# Minibinder design review: alkyl hydroperoxide reductase E

The target is alkyl hydroperoxide reductase E.

Target sequence: MTTSIPPVGSEAPDFVLRDQHGEEIRLASYRDRSNVVLVFYPYAFSGPCTGELAAIRDRPELFAQADAVVLGVSCDAMYSLRVFDDTERLGFSLLSDWWPHGAAASLYGVFDADRGCAVRGTFVIDKAGVVRWSVVNPIPQPRDLDDYAQGLAALGRELG

Starting binder sequence: SEEAEEEDAMLKILAEAKKKGKSKEEVVEILKKEGLEEPAKFLKKAPEYWFKRMLADASFFLQ

The predicted pose of the binder on its target:
Amino acid sequence: MTTSIPPVGSEAPDFVLRDQHGEEIRLASYRDRSNVVLVFYPYAFSGPCTGELAAIRDRPELFAQADAVVLGVSCDAMYSLRVFDDTERLGFSLLSDWWPHGAAASLYGVFDADRGCAVRGTFVIDKAGVVRWSVVNPIPQPRDLDDYAQGLAALGRELG
Amino acid sequence: SEEAEEEDAMLKILAEAKKKGKSKEEVVEILKKEGLEEPAKFLKKAPEYWFKRMLADASFFLQ
């Protein structure tokens, strides 16, 4: 069953996926420890996805200053993601949503059932596990890293 | 985990199928014979484009 995109202010749906190194990563394990930038993307090795992830790789202080970890999520197999990380020197966690295919993307309403991959959705999740900002772009429309800076700033401005 | 074991078994079968040029229908039958019923049901319904993408992903399993 496909769910809708979690609205700002809602609890981020939890999941467990393997990263490119075979380690099981539970989203909820970051509660009370780190903010999370959850980045769904269509495919490893594509030019647009590589460009978006390299932009994140090239600005690590942007996320560190917000006490945030980046988790990339795609429907690529774990072994593909290991090669992708090795090739592009991304350095952050790449989570495999390959089997059951697209399950995490479906929880976030960002699975494209016609293409069998995620669309370009980013969710900024605070330490309480609450979605504080998101952007969802269609597959042909790469995300802008400057928007991520705005999303991260939302974490610091939450006074009510 | 059991899902990770199922994923790895599925990837091995797909990687071998790519090397031998097997069709989606042939892979579905192999999955059934290996007791991978949910992967077989999934792949049977998957469009050919998904199958080809999953074969490409599986090629990294053997590297």

All structures and outcomes described here are computed predictions, and none has been checked by experiment.

## M54Y

Replacing the binder's M54 with tyrosine leaves the prediction about level with the starting design. The methionine, in helix 4, rests against target W98. Tyrosine keeps that contact, extends to target H101, and forms hydrogen bonds with H101 and the backbone of W98. Elsewhere, binder R53 gains a hydrogen bond to the backbone of target G116, while binder L11 loses contact with target A77.

The added bonds bring no net benefit, perhaps because a hydroxyl that enters an interface must first give up its bonds to water. M54 stays.

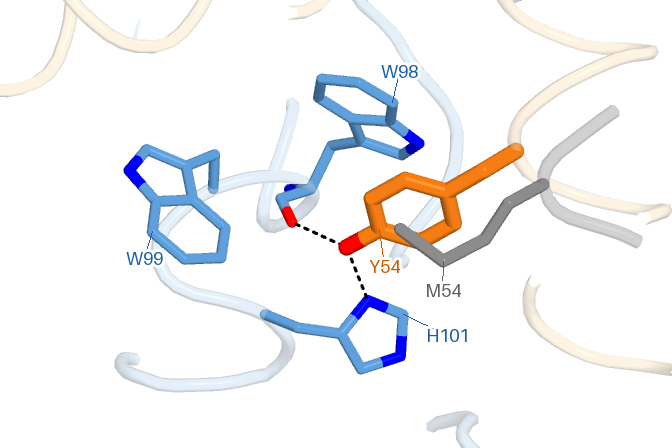
M54Y beside target W98, W99 and H101, with the old side chain in gray, the new one in orange and target residues in blue. Dashes in these pictures mark polar contacts in a single prediction; the description keeps to bonds found in a majority of the models.

## E7Y

E7Y, in helix 1, gives a predicted loss against the starting design. The binder's glutamate forms a salt bridge with target R18 and lies against target W98 and W99. Tyrosine retains both tryptophan contacts and adds target M78 and S96, with hydrogen bonds to S96 and the M78 backbone, but it cannot replace the charge pair.

Binder A4 also leaves R18, binder L11 leaves target A77, and binder D57 loses its hydrogen bond to W98. The salt bridge and these other contacts seem to be worth more than what the ring adds, and E7 is kept.

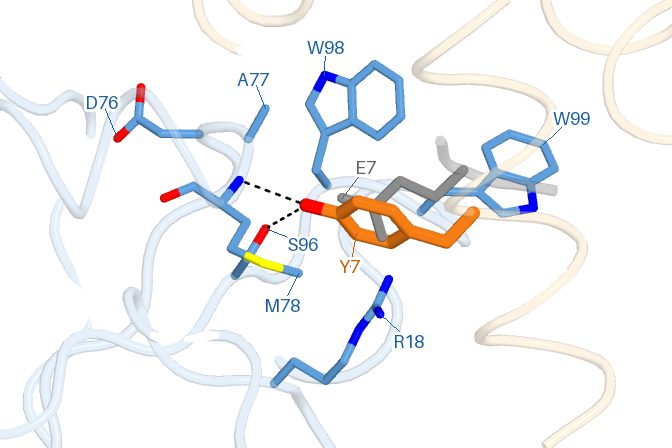
E7Y with target R18, M78, S96, W98 and W99.

## W50Y + M54L

Changing these two helix 4 residues together produces a large predicted loss. In the starting design, binder W50 spreads across target H101, F111, A113, R115 and G116, and binder M54 covers target W98. The variant cannot be placed reliably on the target, so its new contacts are unknown.

Shrinking the ring while swapping a flexible side chain for a branched one may spoil the fit of this helix face. This variant alone cannot assign the loss to either change, and neither is carried forward.

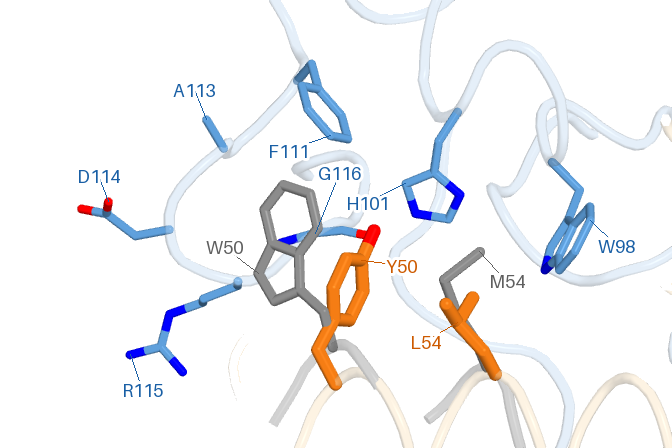
W50Y + M54L near target W98, H101, F111 and the loop from A113 to G116.

## D57L

A large predicted loss follows from D57L, also in helix 4. The binder's aspartate touches target A77 and hydrogen-bonds to target S80 and W98, although it sits close to the like charge of target D76. With leucine there is no dependable bound arrangement to inspect.

Leucine removes the possible repulsion, but its side chain cannot accept hydrogen bonds. A reasonable inference is that a small polar group suits this site well enough to outweigh the neighboring charge. The starting design remains the best design so far.

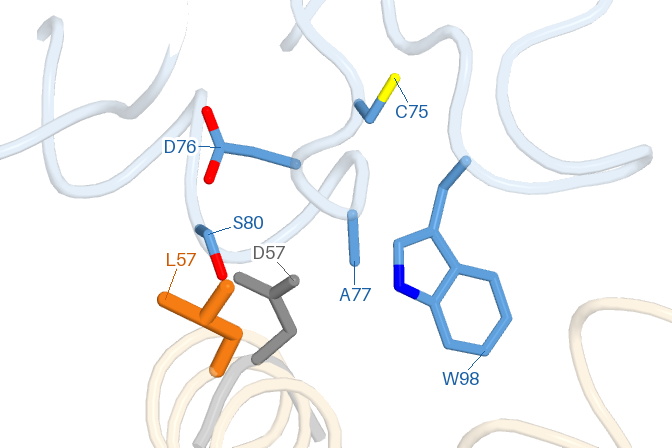
D57L laid onto the earlier design's pose, with target D76, A77, S80 and W98.

## D8G

The D8G variant shows a predicted loss. Binder D8, in helix 1, makes a second salt bridge to target R18 alongside binder E7. Glycine has no lasting contact with the target, and binder A4 also loses its contact with R18.

The arginine appears to be better served by two acidic partners than by one. Glycine also tends to destabilize helices, which may add to the cost. D8 is retained.

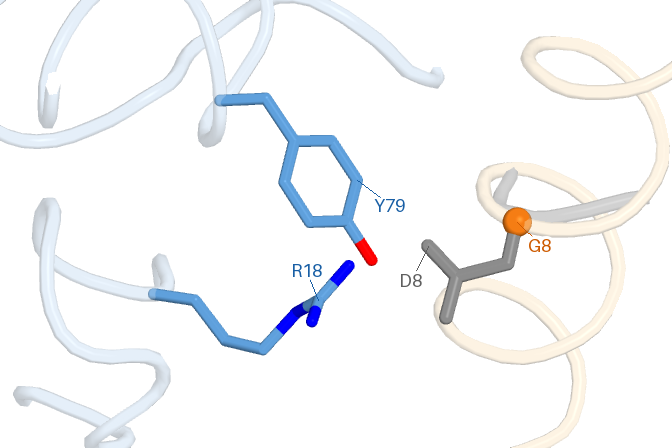
D8G with target R18 and Y79.

## E3W + E38V

Together, E3W in helix 1 and E38V in helix 3 bring a predicted loss relative to the starting design. Binder E3 lies against target P100, and tryptophan reaches that same residue and nothing further. Binder position 38 only grazes target W99, as either glutamate or valine. Meanwhile, binder L11 loses its contacts with target A77 and Y79.

The pair adds hydrophobic surface without finding new partners, and valine is a poorer helix former than glutamate. Either change could be responsible, and both are dropped.

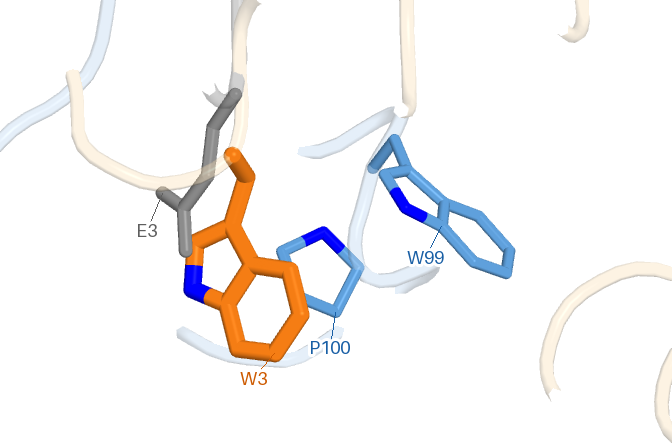
E3W beside target W99 and P100.

## D57H

Histidine at binder position 57 leads to a large predicted loss. The aspartate's hydrogen bonds to target S80 and W98 and its contact with target A77 have no identifiable replacements, because the modelled complex is too uncertain to read.

Histidine can form hydrogen bonds, yet it fares as leucine does. Polarity alone thus seems insufficient, and the size or geometry of the carboxylate may be what matters. D57 stays.

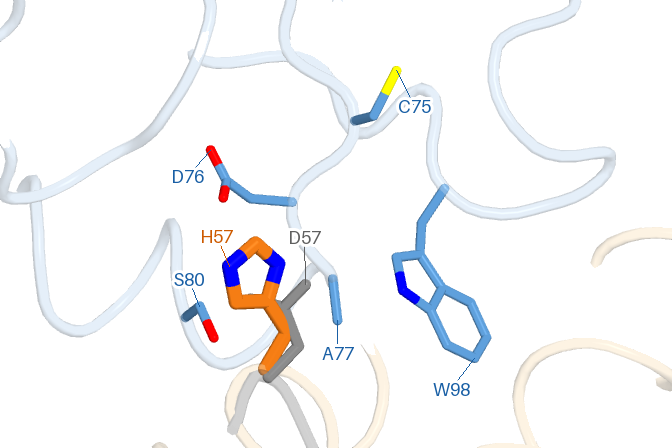
D57H among target C75, D76, A77, S80 and W98.

## D57Y

For D57Y, the predicted loss against the starting design is large. A long aromatic side chain replaces the short aspartate beside target A77, S80 and W98, and the binder no longer has a well-defined position on the target.

Leucine, histidine and tyrosine differ in chemistry, but all are bulkier than aspartate and all lack its carboxylate. Crowding, lost hydrogen bonds or both could explain their shared result. The aspartate is kept.

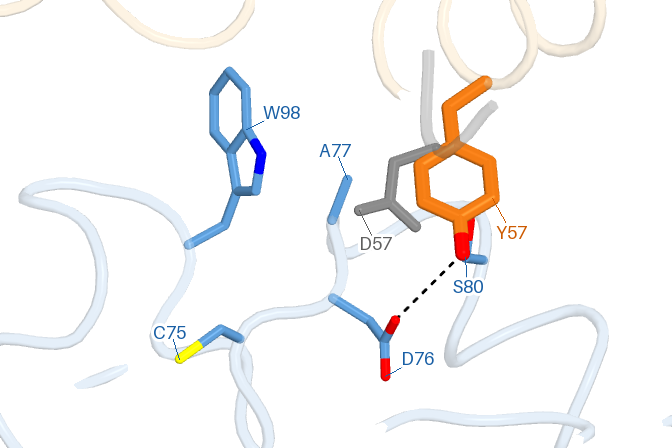
D57Y with target D76, A77, S80 and W98.

## E6Y

E6Y comes out as a predicted loss. Binder E6, in helix 1, both lies against target W99 and hydrogen-bonds to it, whereas tyrosine makes only marginal contact there. Binder D57 gains a contact with target D76.

A carboxylate is a good acceptor for the NH of a tryptophan ring, and losing that pairing is the likely cost. Placing one aromatic residue near another does not ensure that the rings meet. The change is not kept.

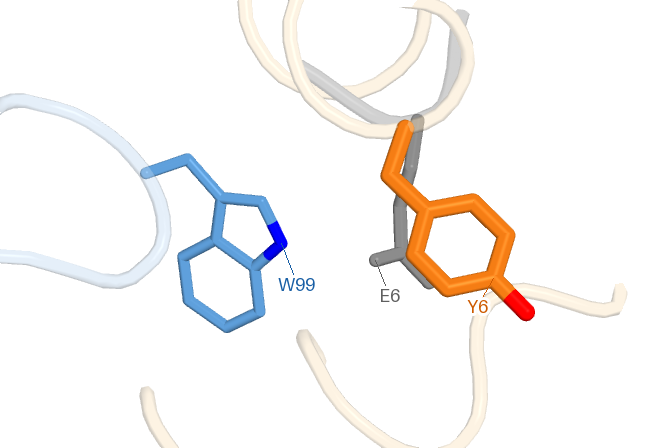
E6Y next to target W99.

## S1Y

At the binder's N-terminus, S1Y results in a predicted loss. The serine sits just ahead of helix 1 and hydrogen-bonds to target E24. The variant's placement is uncertain, so contacts cannot explain the outcome, though a small polar residue may simply fit this edge more easily. The starting design is still the best design so far.

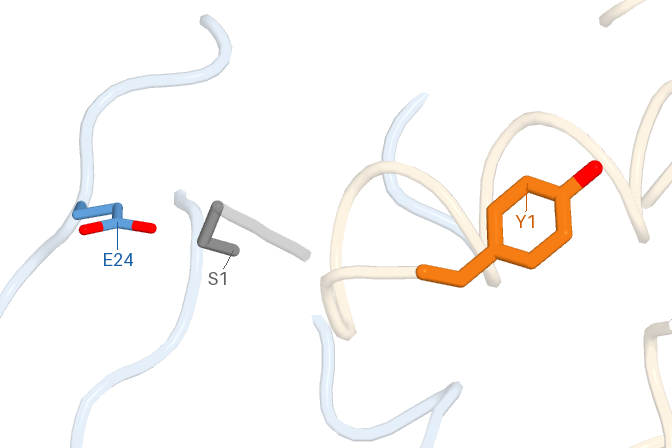
S1Y laid onto the earlier design's pose, beside target E24.

## E3Y + A56K

E3Y + A56K delivers a predicted gain over the starting design. Where binder E3 touches only target P100, tyrosine lies against both W99 and P100. Tryptophan and proline each offer a ring surface that suits an aromatic partner, and the earlier tryptophan at position 3 reaches only the proline.

Binder position 56, in helix 4, has no persistent target contact as alanine or lysine. The wider packing at position 3 is the visible explanation, but the pair also makes the binder less negative, and the two contributions are not separated. Both changes are carried forward in the new best design so far.

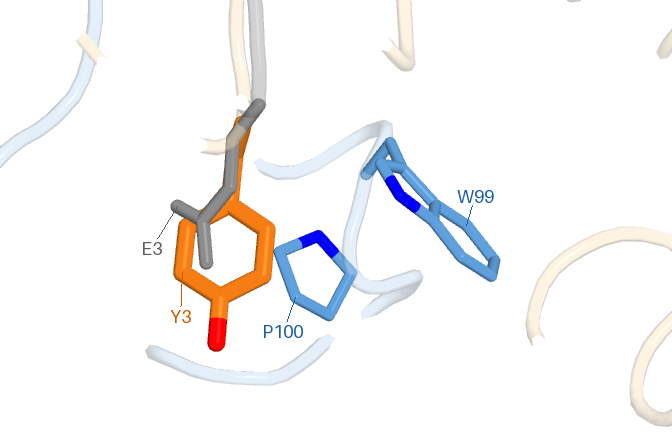
E3Y with target W99 and P100.

## L11R

Added to the design carrying E3Y + A56K, L11R causes a predicted loss. Binder L11, in helix 1, sits among target A77, Y79 and W98. Arginine keeps the two aromatic contacts but loses A77, and binder D57 loses its hydrogen bond to W98.

New contacts form between binder D57 and target D76, binder A58 and target W98, and binder F61 and target R82, without making up the difference. A long, charged side chain probably fits this largely nonpolar patch less well than leucine, which stays.

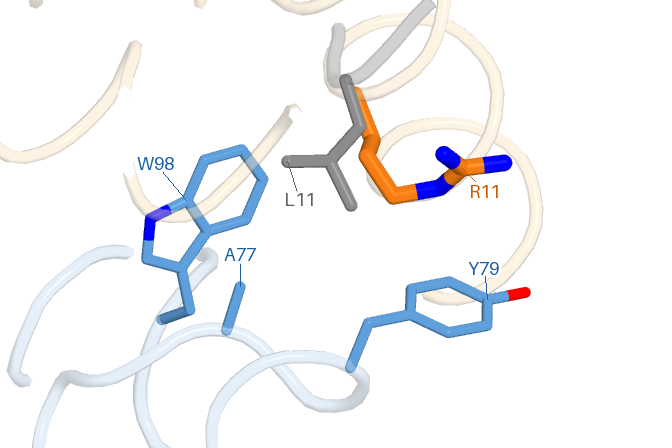
L11R among target A77, Y79 and W98.

## Y3F

Y3F makes essentially no predicted difference against the best design so far. Phenylalanine at binder position 3 covers target W99 and P100 just as tyrosine does. This suggests that the ring supplies whatever the position contributes, with little help from the hydroxyl. Y3 remains in place.

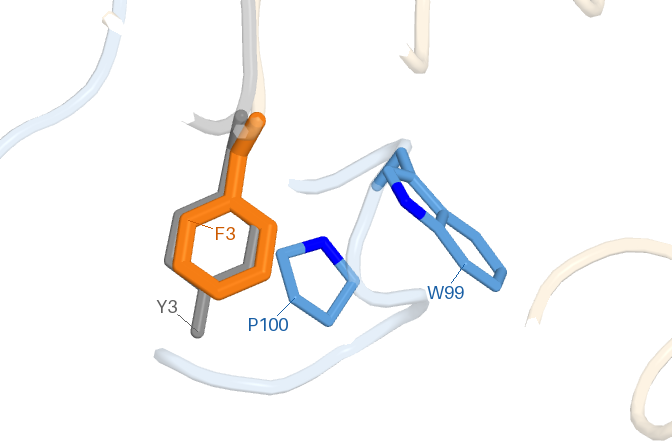
Y3F beside target W99 and P100.

## V28I + F42H

The outcome of V28I + F42H is a predicted loss. Binder position 28, in helix 2, has no sustained contact with the target before or after. Binder F42, in helix 3, rests on target W99 and H101, and histidine touches the same two residues.

The contacts therefore do not explain the loss. A smaller, more polar ring may pack less well, or isoleucine may disturb the binder's own fold. Neither change is kept.

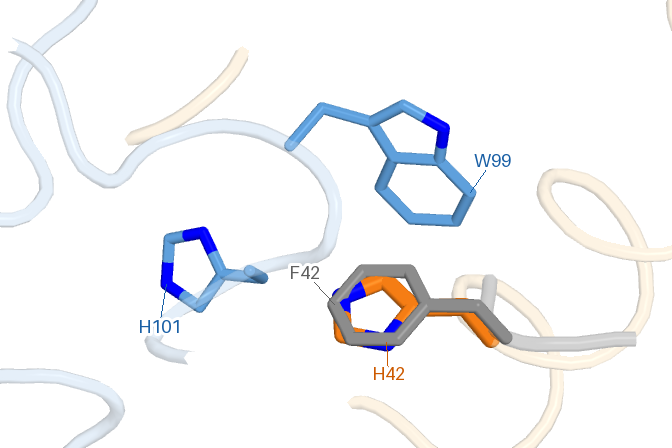
F42H with target W99 and H101.

## L11F

Phenylalanine at binder position 11 gives a predicted loss against the best design so far. It touches target A77, Y79 and W98, the same partners as leucine, so no missing contact accounts for the result.

Taken with L11R, this suggests that shape matters here and that being hydrophobic is not enough. Both replacements are larger than leucine, which is retained.

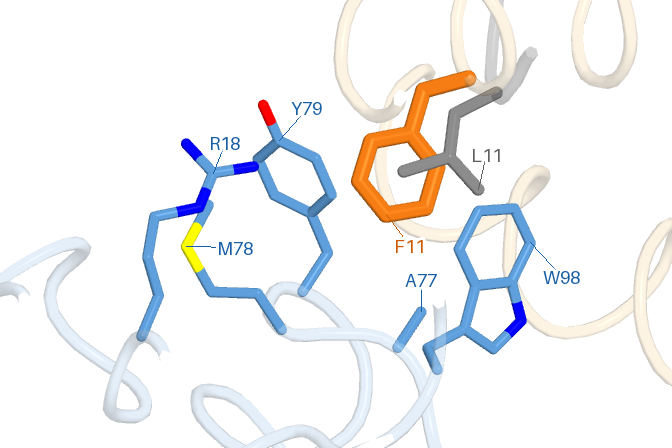
L11F with target R18, A77, M78, Y79 and W98.

## F42S

On its own, F42S produces a predicted loss. The binder's phenylalanine spans target W99 and H101, while serine reaches only W99. Binder W50 gains a hydrogen bond to the backbone of target A113, which does not compensate.

This variant isolates position 42 and points to the value of a large nonpolar ring there. The earlier variant containing F42H is consistent with that reading. F42 stays.

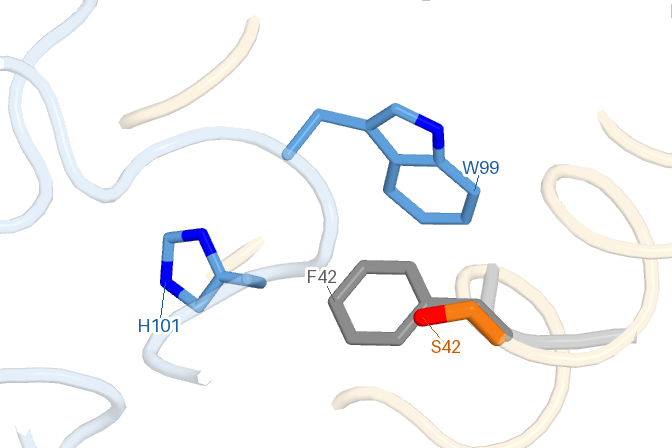
F42S beside target W99 and H101.

## F61L

Near the end of helix 4, F61L yields a predicted gain over the best design so far. Both phenylalanine and leucine lie against target Y79, so the contacts offer no clear reason. Leucine may sit more comfortably on the tyrosine ring, or its stronger helical preference may steady the binder's C-terminal end.

The change is carried forward, and the best design so far now holds E3Y + A56K + F61L.

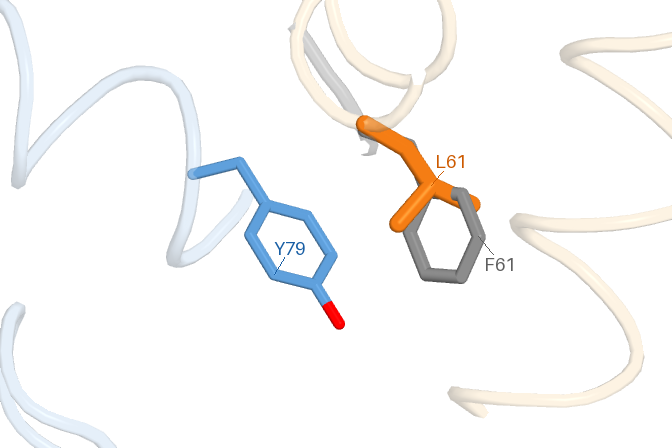
F61L next to target Y79.

## W50Y

W50Y alone is predicted to be about neutral. In the best design so far, binder W50 contacts target H101, F111, A113, R115 and G116 and hydrogen-bonds to the backbone of target D114. Tyrosine covers only H101 and G116 and bonds to the A113 backbone instead. Binder M54 gains contact with H101, and binder S1 gains a backbone hydrogen bond to target E24.

Either aromatic residue, each with a hydrogen-bond donor, seems able to serve this loop. That casts suspicion on M54L, or on the combination, in the large loss from W50Y + M54L, although the surrounding design differs. W50 is kept.

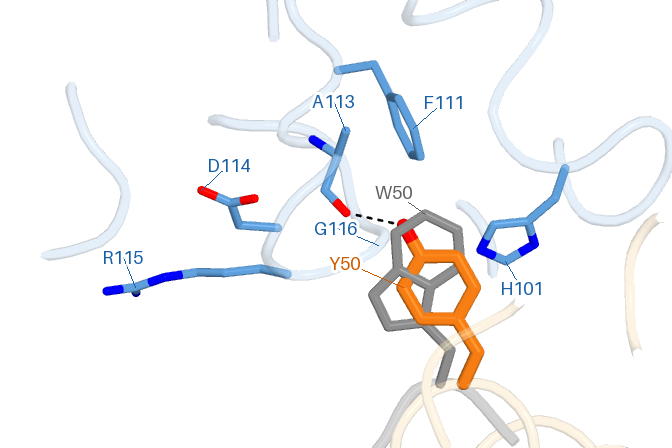
W50Y with target H101, F111 and the loop from A113 to G116.

## M54F

M54F brings a predicted gain over the best design so far. Binder M54 touches only target W98, while phenylalanine spans W98 and H101. Binder W50 gains a hydrogen bond to the backbone of target R115 but leaves target F111. Binder S1 gains a backbone hydrogen bond to target E24, and binder D57 loses its bond to W98.

Tyrosine at position 54 reaches the same two target residues without a gain. Phenylalanine may provide the ring packing without the cost of burying a hydroxyl, though the two changes are made in different backgrounds. M54F is carried forward.

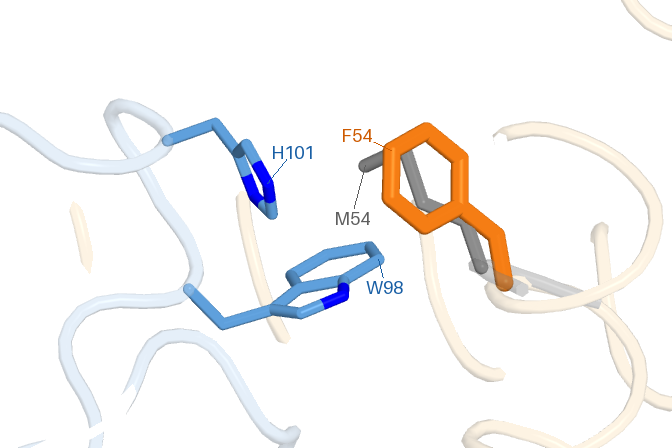
M54F with target W98 and H101.

## The final design: E3Y + M54F + A56K + F61L

The best design overall has this sequence: SEYAEEEDAMLKILAEAKKKGKSKEEVVEILKKEGLEEPAKFLKKAPEYWFKRFLKDASFLLQ

It shows a large predicted gain over the starting design, and its interface is modelled with confidence.

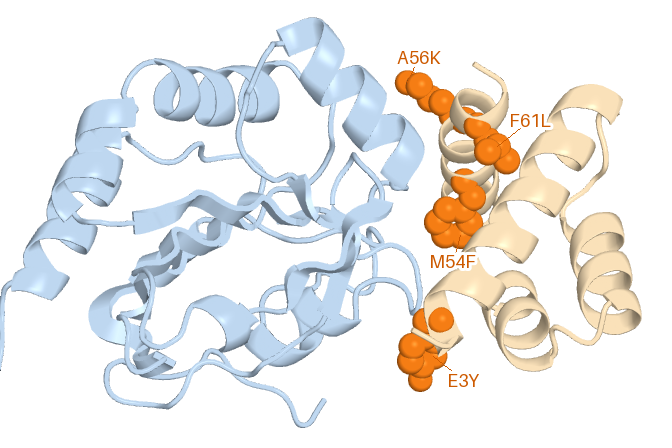
The whole final complex, with the target in pale blue, the binder in pale orange and the side chains of E3Y + M54F + A56K + F61L as orange spheres.

## What this target wants from a binder

The predictions favor a binder that surrounds the target loop from W98 to H101 with nonpolar side chains. Binder M10, L11, L14 and P39 contribute to that cover, with leucine preferred over arginine or phenylalanine at position 11. Phenylalanine is favored at positions 42 and 54, where each bridges a target tryptophan and H101. At position 3, tyrosine and phenylalanine serve about equally against target W99 and P100.

Around this center, the predictions favor specific polar partners: binder E7 and D8 for target R18, binder E6 for target W99, and binder S1 near target E24. Binder D57 is the most sensitive position changed on its own. It is favored despite the nearby target D76, and its hydrogen bond to target S80 persists in the final design even though the one to W98 does not.

Along helix 4, binder position 50 suits tryptophan or tyrosine, either of which can bond to the backbone of the target loop from A113 to G116. Leucine is preferred to phenylalanine at position 61, against target Y79. Binder Y49 and R53 also bond to that loop, and binder F60 covers target F45, Y79, S80 and V83, but no variant tests these three.

The predictions argue against bulky residues at position 57, a small polar residue at 42, glycine at 8, and tyrosine at 1, 6 or 7. Added rings fare best where they extend existing packing to a neighboring target residue without replacing a side chain that already makes a salt bridge or hydrogen bond.